# Substitutions in a helical minibinder against a cyclic nucleotide-binding domain

An exposed leucine, flanked on its helix by arginine and lysine, marks this site on a cyclic nucleotide-binding domain-containing protein from the FCB group of bacteria. All structures and binding outcomes here are computed predictions, unsupported by any affinity measurement.

Target sequence: MFQRLLPRRSLEILKICRPRSFSDREVLFEFGHKSTEMHILLSGALGVNATDGTRIAELFPITSVGEMGVIAGEPRTATVVAHNRASVFDLSKIKLEVLLKKYPDIGFLIYRNVIGLLSERLNNTN

Starting 86-residue minibinder: MSSEEEIRAVALGAKLLFFEIASVFGPRFERDRDEFLEILYKGYERIAEIIDNSEELTAEDVHEEVIDLFEDMLDELEELEEEEEE

Predicted structure:
């Protein structure tokens, strides 16, 4: 049952995506700022910086970024900067919230993906 | 100015959804497998056409055309699936 609906749900997510690109060193978002969107990295690379400018991680396609602040309703927990030219899909928090009210089952898909990414990140930082 | 990178992002998103559709629907068609494959082939050709003709379009315009394609493709596949289950 749920598997047969997956392409329709994936299409609904794609409908709220907006393609966008960032130049080298362009800031996607800054620590402490309001979380209004998340991004899916499709090409290029992103650097994750601490408040003192220290590079604490690099992200490579295909992955999400900024999802925790959007999902949890919290400010940005790091500064994210494009490393080389990067292209992403932007997902607006407001549009995502509307979509989740209409299709709550999408929330399960997104939440599971976020938990999986956090588990991988925790294991890799040991 | 950066529309080519954004169009590549659209193309990758389309590829991911296309493969998901093929994976989900593929096991469902035994008798109507030729019709299923024709729908996939037509969809693939249309995606390639949209991307190849994107030179004077914005990435957002291309994205909307891809969305419309998948709406039609899923409608056709769901109708075919109903016939197969008969």
């Amino acid at each position: 049952m749920f598997q047969r609906l997956l392409p329709r749900r994936s299409l609904e997510i794609l409908k709220i995506c907006r393609p966008r690109s960032f130049s080298d060193r362009e800031v996607l978002f800054e620590f402490g700022h309001k979380s209004t969107e998340m991004h899916i990295l499709l090409s290029g690379a992103l650097g994750v910086n601490a408040t003192d400018g220290t590079r604490i991680a690099e992200l490579f396609p295909i992955t999400s970024v900024g999802e925790m602040g959007v999902i949890a309703g919290e400010p940005r927990t790091a500064t994210v900067v494009a490393h080389n030219r990067a292209s992403v899909f932007d997902l607006s928090k407001i549009k995502l919230e509307v979509l989740l009210k209409k299709y709550p089952d999408i929330g399960f898909l997104i939440y599971r993906n976020v938990i999986g990414l956090l588990s991988e990140r925790l294991n890799n930082t040991n | 100015m950066s529309s080519e990178e954004e169009i590549r992002a659209v193309a990758l998103g389309a590829k991911l959804l296309f493969f998901e559709i093929a994976s989900v629907f593929g096991p469902r068609f035994e008798r109507d497998r030729d019709e299923f494959l024709e729908i996939l082939y037509k969809g693939y050709e249309r995606i390639a056409e949209i991307i190849d003709n994107s030179e004077e379009l914005t990435a957002e315009d291309v994205h909307e055309e891809v969305i419309d394609l998948f709406e039609d493709m899923l409608d056709e596949l769901e109708e075919l699936e109903e016939e197969e289950e008969e």

That leucine, target Leu11, meets binder helices 1 and 3. Helix 1 runs from the target's strands, around Ser21 and Leu42, toward its Pro7 and Arg4. Helix 3 presents acidic side chains to target Arg4, Arg8 and Lys15. Each round modifies the baseline, meaning the best design so far, and is compared with it.

## The target helix and its surroundings

Round 1 combines L16F, at a helix 1 leucine that grazes target Ile62, with D75P, at a helix 3 aspartate paired with target Arg8. Predicted affinity is far lower, and the binder can no longer be placed reliably. Proline removes the charge and probably disrupts helix 3, but its effect cannot be separated from that of the phenylalanine.

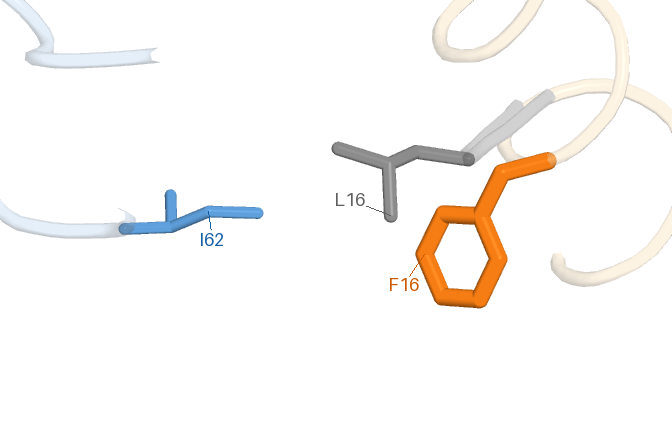
L16F near target Ile62, overlaid on the earlier design's pose, with the old side chain gray, the new one orange and the target blue. The close-ups each come from a single predicted structure, whose polar contacts are dashed; the description keeps to bonds found in a majority of the models.

Round 2 applies E71L to the starting design, whose Glu71 forms salt bridges with target Arg8 and Lys15, rests against Leu11 and lies near the like-charged Glu12. The modelled interface deteriorates sharply. Leucine retains only the contact with target Leu11, suggesting that the salt bridges outweigh any repulsion from Glu12.

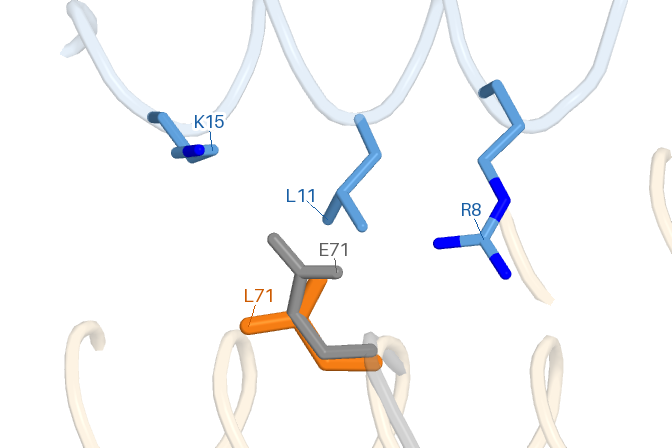
E71L with target Arg8, Leu11 and Lys15.

Round 3 pairs M1S, at a terminal residue without a stable target contact, with R28L, at a helix 1 arginine lying against target Arg4. The pair is expected to enhance affinity and becomes part of the baseline. Binder Ser1 and Leu28 brush target Arg85 and Arg4, respectively, and binder Phe25 settles against target Arg4 and Pro7, although binder Glu5 loses its salt bridge. Relief of repulsion between the arginines is plausible, but neither substitution is tested alone.

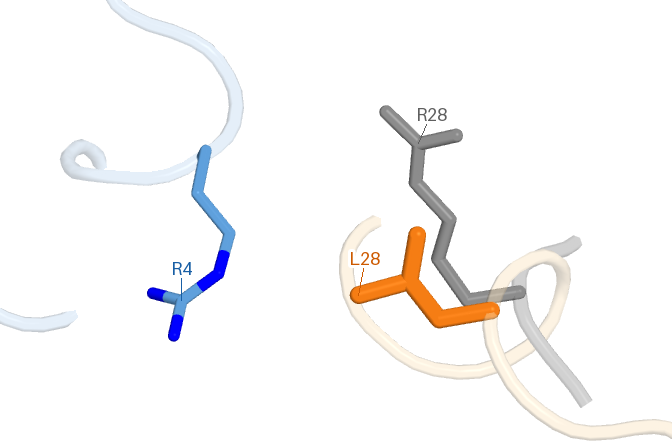
R28L beside target Arg4.

In round 4, E71R reverses the charge of the glutamate that bridges target Arg8 and Lys15. Predicted affinity is lower, so Glu71 stays. Arginine only skims target Arg8 and Leu11, and binder Phe25 leaves target Arg4. Both replacements at position 71 forfeit the salt bridges, the likely common cause.

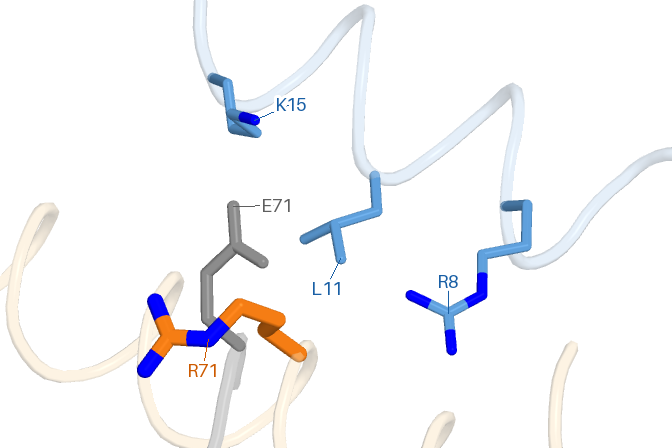
E71R with target Arg8, Leu11 and Lys15.

## Nonpolar contacts along both binder helices

Round 5 introduces L12I where helix 1 leans on target Leu42. The modelled interface improves, and Ile12 is carried forward. Isoleucine meets the same target residue, so the contacts do not explain the gain; its branching may simply fit the surface better.

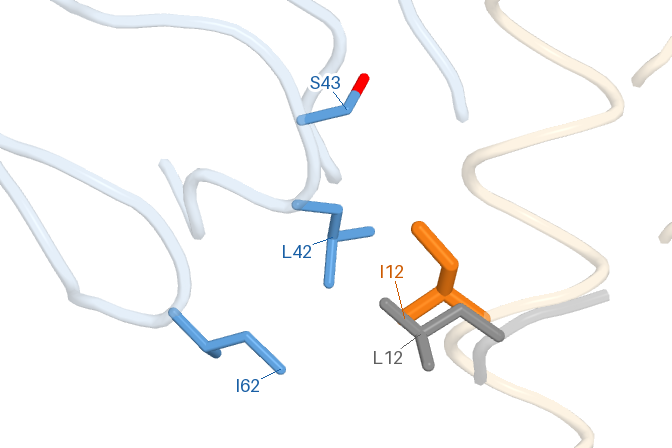
L12I among target Leu42, Ser43 and Ile62.

Round 6 tests F25H at the helix 1 ring that covers target Arg4 and Pro7. This is expected to reduce affinity and is not adopted. Histidine scarcely reaches either residue, and binder Glu6 releases target Ser21, although binder Glu85 gains a salt bridge to target Arg4. A smaller, more polar ring probably covers the proline less well.

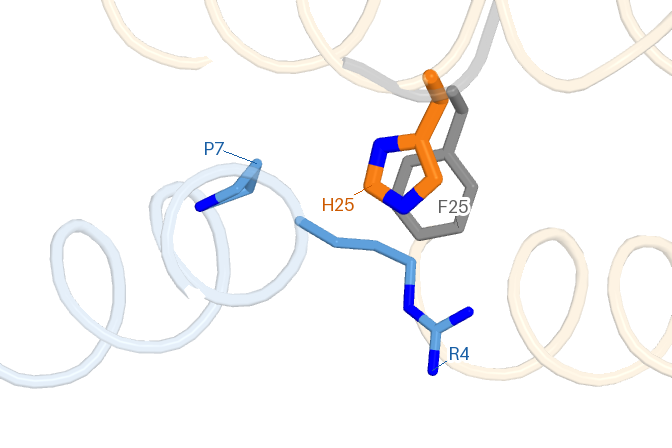
F25H facing target Arg4 and Pro7.

Round 7 makes F70L in helix 3, where phenylalanine lies against target Leu11. The modelled interface deteriorates, and the baseline is unchanged. Leucine makes only marginal contact with target Leu11 and Leu14, while binder Ile67 loses target Leu11 and binder Phe25 loses target Pro7. The smaller side chain appears to loosen the surrounding packing.

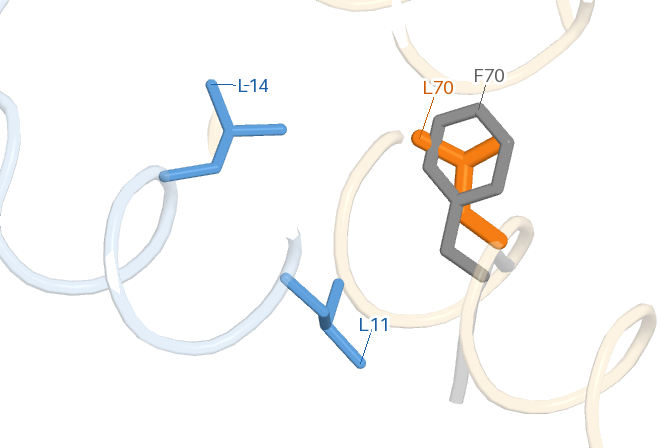
F70L with target Leu11 and Leu14.

## The strand face

In round 8, A59G removes a helix 3 methyl group that touches target Pro19. Predicted affinity is about the same, and Ala59 is retained. Glycine hardly contacts the proline; binder Glu6 loses its hydrogen bonds to target Ser21, while binder Glu5 gains bonds to target Ser87. The methyl may matter little, or these shifts may cancel.

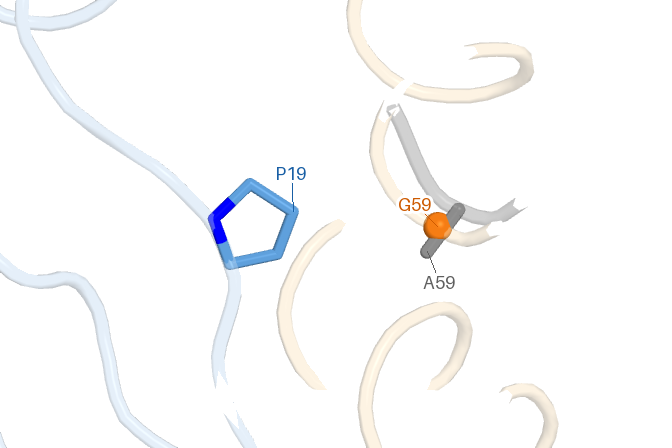
A59G next to target Pro19.

Round 9 examines E6H in helix 1, where glutamate lies along target Pro19, Arg20 and Ser21 and hydrogen-bonds to the serine's backbone and side chain. Predicted affinity falls, leaving Glu6 in place. Histidine keeps only target Pro19, from which binder Val10 and Ala59 withdraw as binder Ala9 moves in. Disturbed packing may matter more than the lost hydrogen bonds, which also disappear in round 8 without a net cost.

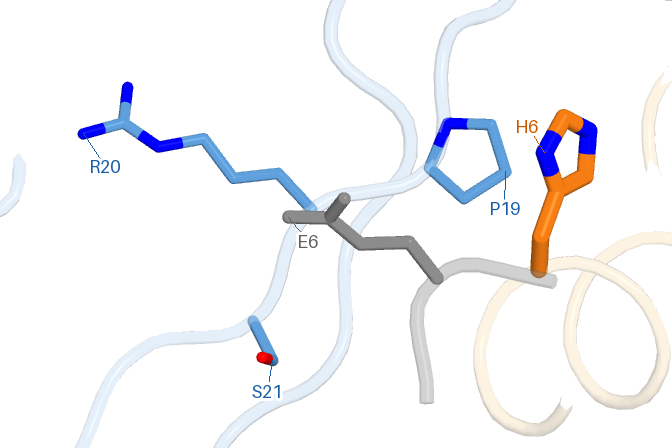
E6H with target Pro19, Arg20 and Ser21.

Round 10 places A9E at a small helix 1 residue that sits against target Leu42. A large reduction in affinity is expected, and the variant is set aside. Glutamate keeps that contact and hydrogen-bonds to target Ser87, but binder Glu6 separates from target Ser21. The new bond probably cannot repay the cost of fitting a long, charged group against a partly nonpolar surface.

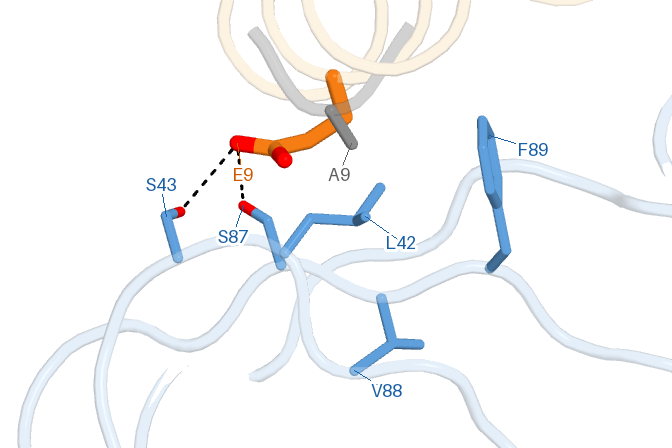
A9E with target Leu42, Ser43, Ser87, Val88 and Phe89.

Round 11 couples A9R, at the same alanine, with E20A, at a helix 1 glutamate that contacts target Leu6 and hydrogen-bonds to Ser10. Predicted affinity drops steeply, and neither substitution is kept. No dependable binding arrangement emerges. Crowding at binder position 9 would agree with round 10, although the shortened side chain at position 20 may also contribute.

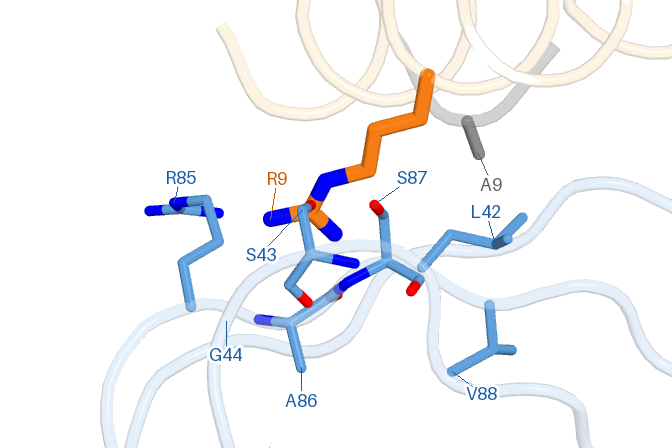
A9R overlaid on the earlier design's pose, near target residues including Leu42, Ser43, Arg85 and Ser87.

## Along helix 1 and the neighboring face of helix 3

Round 12 tries I12F at the isoleucine adjoining target Leu42. The modelled interface deteriorates, so Ile12 remains. Phenylalanine reaches both target Leu42 and Ile62, while binder Phe25 loses target Arg4. Together with round 5, this suggests that shape counts for more here than added nonpolar bulk.

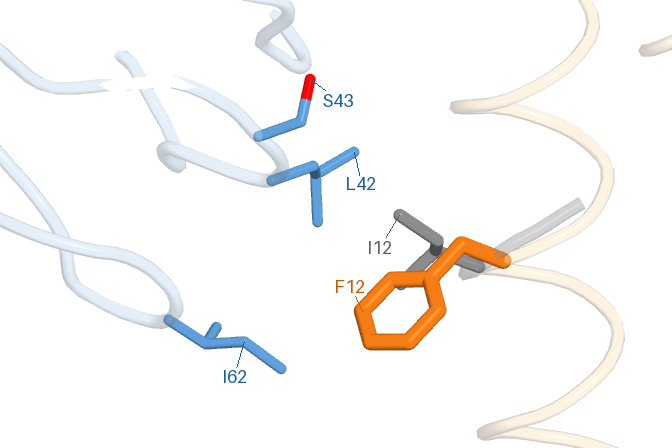
I12F among target Leu42, Ser43 and Ile62.

In round 13, E20F replaces the glutamate that touches target Leu6 and bonds to Ser10. The substitution is expected to reduce affinity and is dropped. The ring spreads over target Leu6, Pro7 and Ser10 without the hydrogen bond; binder Ile21 loses target Pro7, and binder Val24 and Phe25 lose target Arg4. It seems both to sacrifice a polar bond and to displace its neighbors.

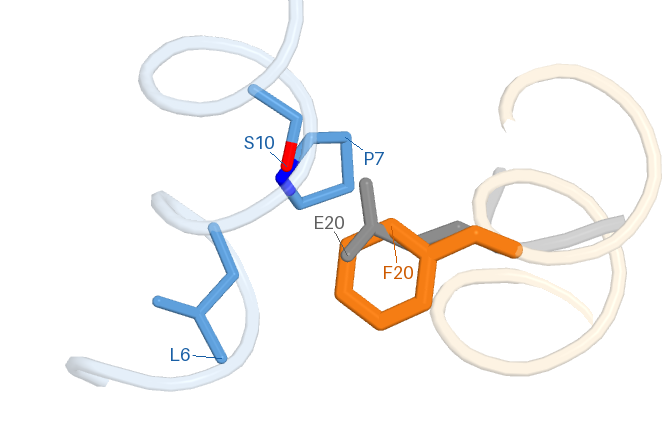
E20F with target Leu6, Pro7 and Ser10.

Round 14 makes E5T near the start of helix 1, where the current baseline's glutamate forms a salt bridge with target Arg85. The modelled interface is comparable, and the baseline stands. Threonine contacts target Ser21, Arg85 and Ser87, and binder Ala9 reaches target Phe89, while binder Glu6 loses its hydrogen bonds to target Ser21. The salt bridge thus appears replaceable.

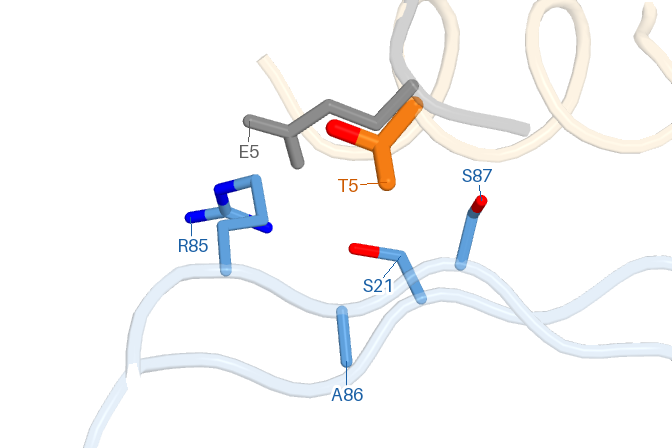
E5T with target Ser21, Arg85, Ala86 and Ser87.

Round 15 joins E20K, at the partner of target Ser10, with I67F, at a helix 3 isoleucine nestled among target Leu11, Leu14 and Lys15. Predicted affinity is lower, and both are discarded. Lysine hydrogen-bonds to the backbone of target Phe2 and Leu5 instead of to Ser10, and phenylalanine exchanges target Lys15 for Phe89. Binder Val24 and Phe25 again leave target Arg4. Either substitution could be responsible.

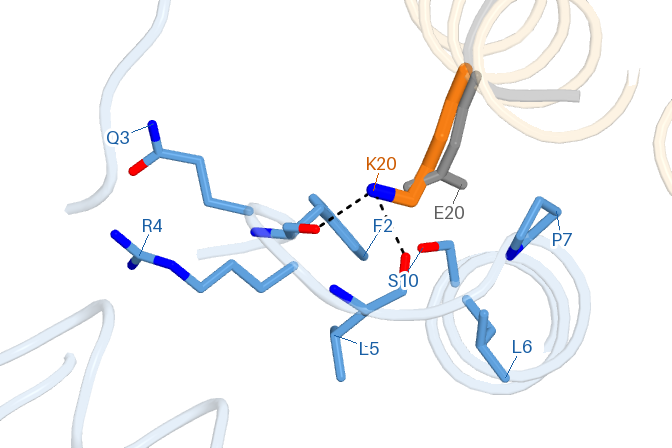
E20K beside target Phe2 through Pro7 and Ser10.

Round 16 revisits F70L, at the ring on target Leu11, together with E81L, at a helix 3 glutamate paired with target Arg4. Little change in affinity is expected, and the baseline is retained. Both leucines make only glancing contacts and binder Phe25 disengages, but binder Leu17 gains target Pro7 and Ser10, and binder Leu28 gains target Arg4. Because F70L alone is unfavorable on this same baseline, E81L appears to offset it, perhaps through this repacking.

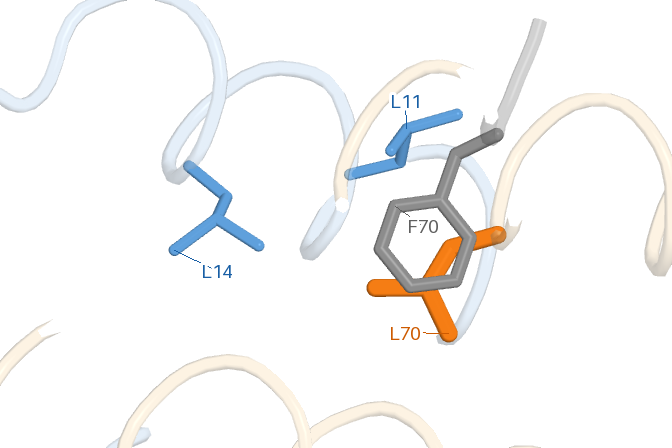
F70L near target Leu11 and Leu14.

## The interface edges

Round 17 tests E5G, removing the side chain that pairs with target Arg85. Predicted affinity is higher, and Gly5 enters the baseline. Its backbone hydrogen-bonds to target Ser87, and binder Ala9 now rests on target Ser87 and Phe89, although binder Glu6 lets go of target Ser21. Glycine may allow a closer approach to the strand than either glutamate or threonine.

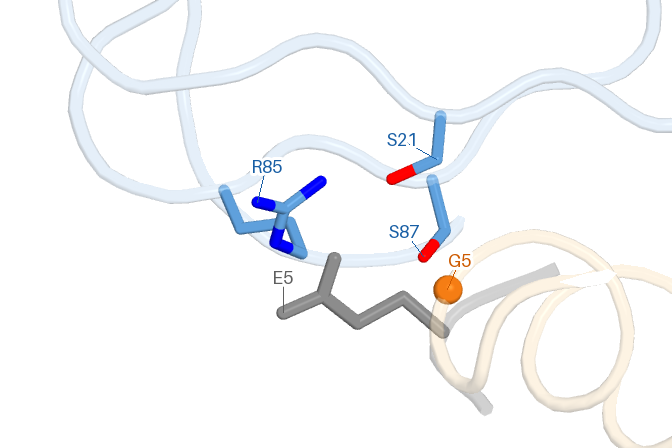
E5G with target Ser21, Arg85 and Ser87.

In round 18, E20Q neutralizes the glutamate beside target Leu6 and Ser10. Predicted affinity is essentially unchanged, so Glu20 stays. Glutamine preserves both the leucine contact and the hydrogen bond to the serine. This position probably needs a hydrogen-bonding group of suitable length more than a negative charge.

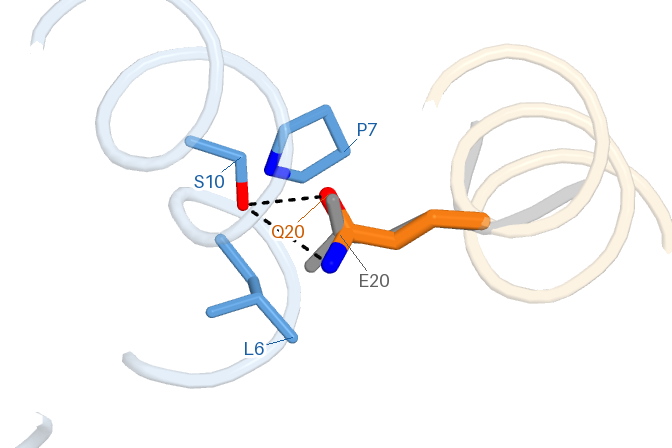
E20Q with target Leu6, Pro7 and Ser10.

Round 19 introduces E83L near the end of helix 3, where glutamate has no persistent target contact. The modelled interface is neither clearly better nor worse, and the substitution is not carried forward. Binder Ala9 gains target Pro19, but the leucine itself stays clear of the target, which probably accounts for the outcome.

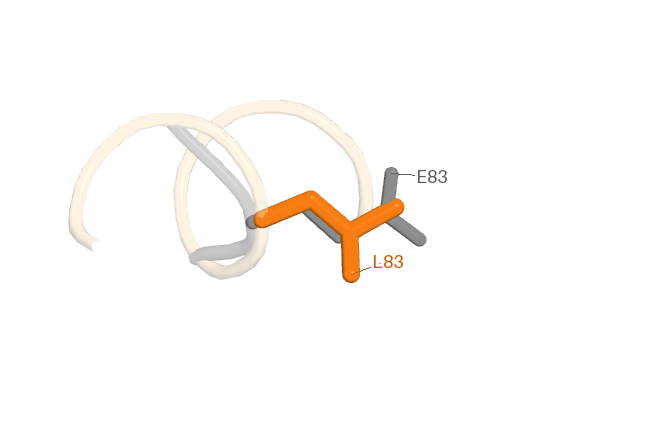
E83L with the earlier binder overlaid on the new pose and no target residue close enough to draw.

## The complete interface

The best design is that of round 17, carrying M1S, E5G, L12I and R28L. Its predicted affinity is far higher than that of the starting design, and its interface is modelled with confidence.

Final sequence: SSSEGEIRAVAIGAKLLFFEIASVFGPLFERDRDEFLEILYKGYERIAEIIDNSEELTAEDVHEEVIDLFEDMLDELEELEEEEEE

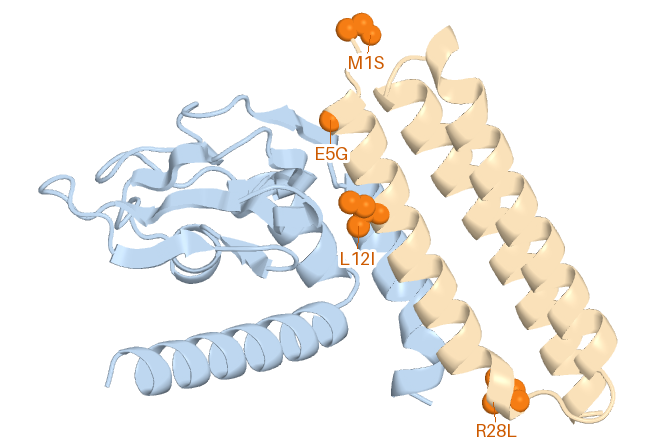
The final complex, with the target pale blue, the binder pale orange and side chains that differ from the start as orange spheres.

Over the target helix, the predictions favor nonpolar packing bordered by acidic residues. Binder Phe70, with Leu17 and Leu74, covers target Leu11, and binder Phe25 covers target Pro7. Binder Glu71 pairs with target Arg8 and Lys15, alongside binder Asp75 and Glu78. Binder His63 bonds to the target backbone, but its contribution is untested. Binder position 20 suits glutamate or glutamine, and a neutral residue at 28 is probably preferable opposite target Arg4, though that evidence comes from a paired substitution.

Against the strands, the predictions favor compact binder residues: glycine at 5, alanine at 9 and isoleucine at 12, with glutamate rather than histidine at 6. They disfavor long charged side chains at 9, phenylalanine at 12 or 20, loss of the acid at 71, shrinking Phe25 or Phe70 in isolation, and probably proline within helix 3. Added contacts do not by themselves raise predicted affinity, particularly when neighboring packing is lost in exchange.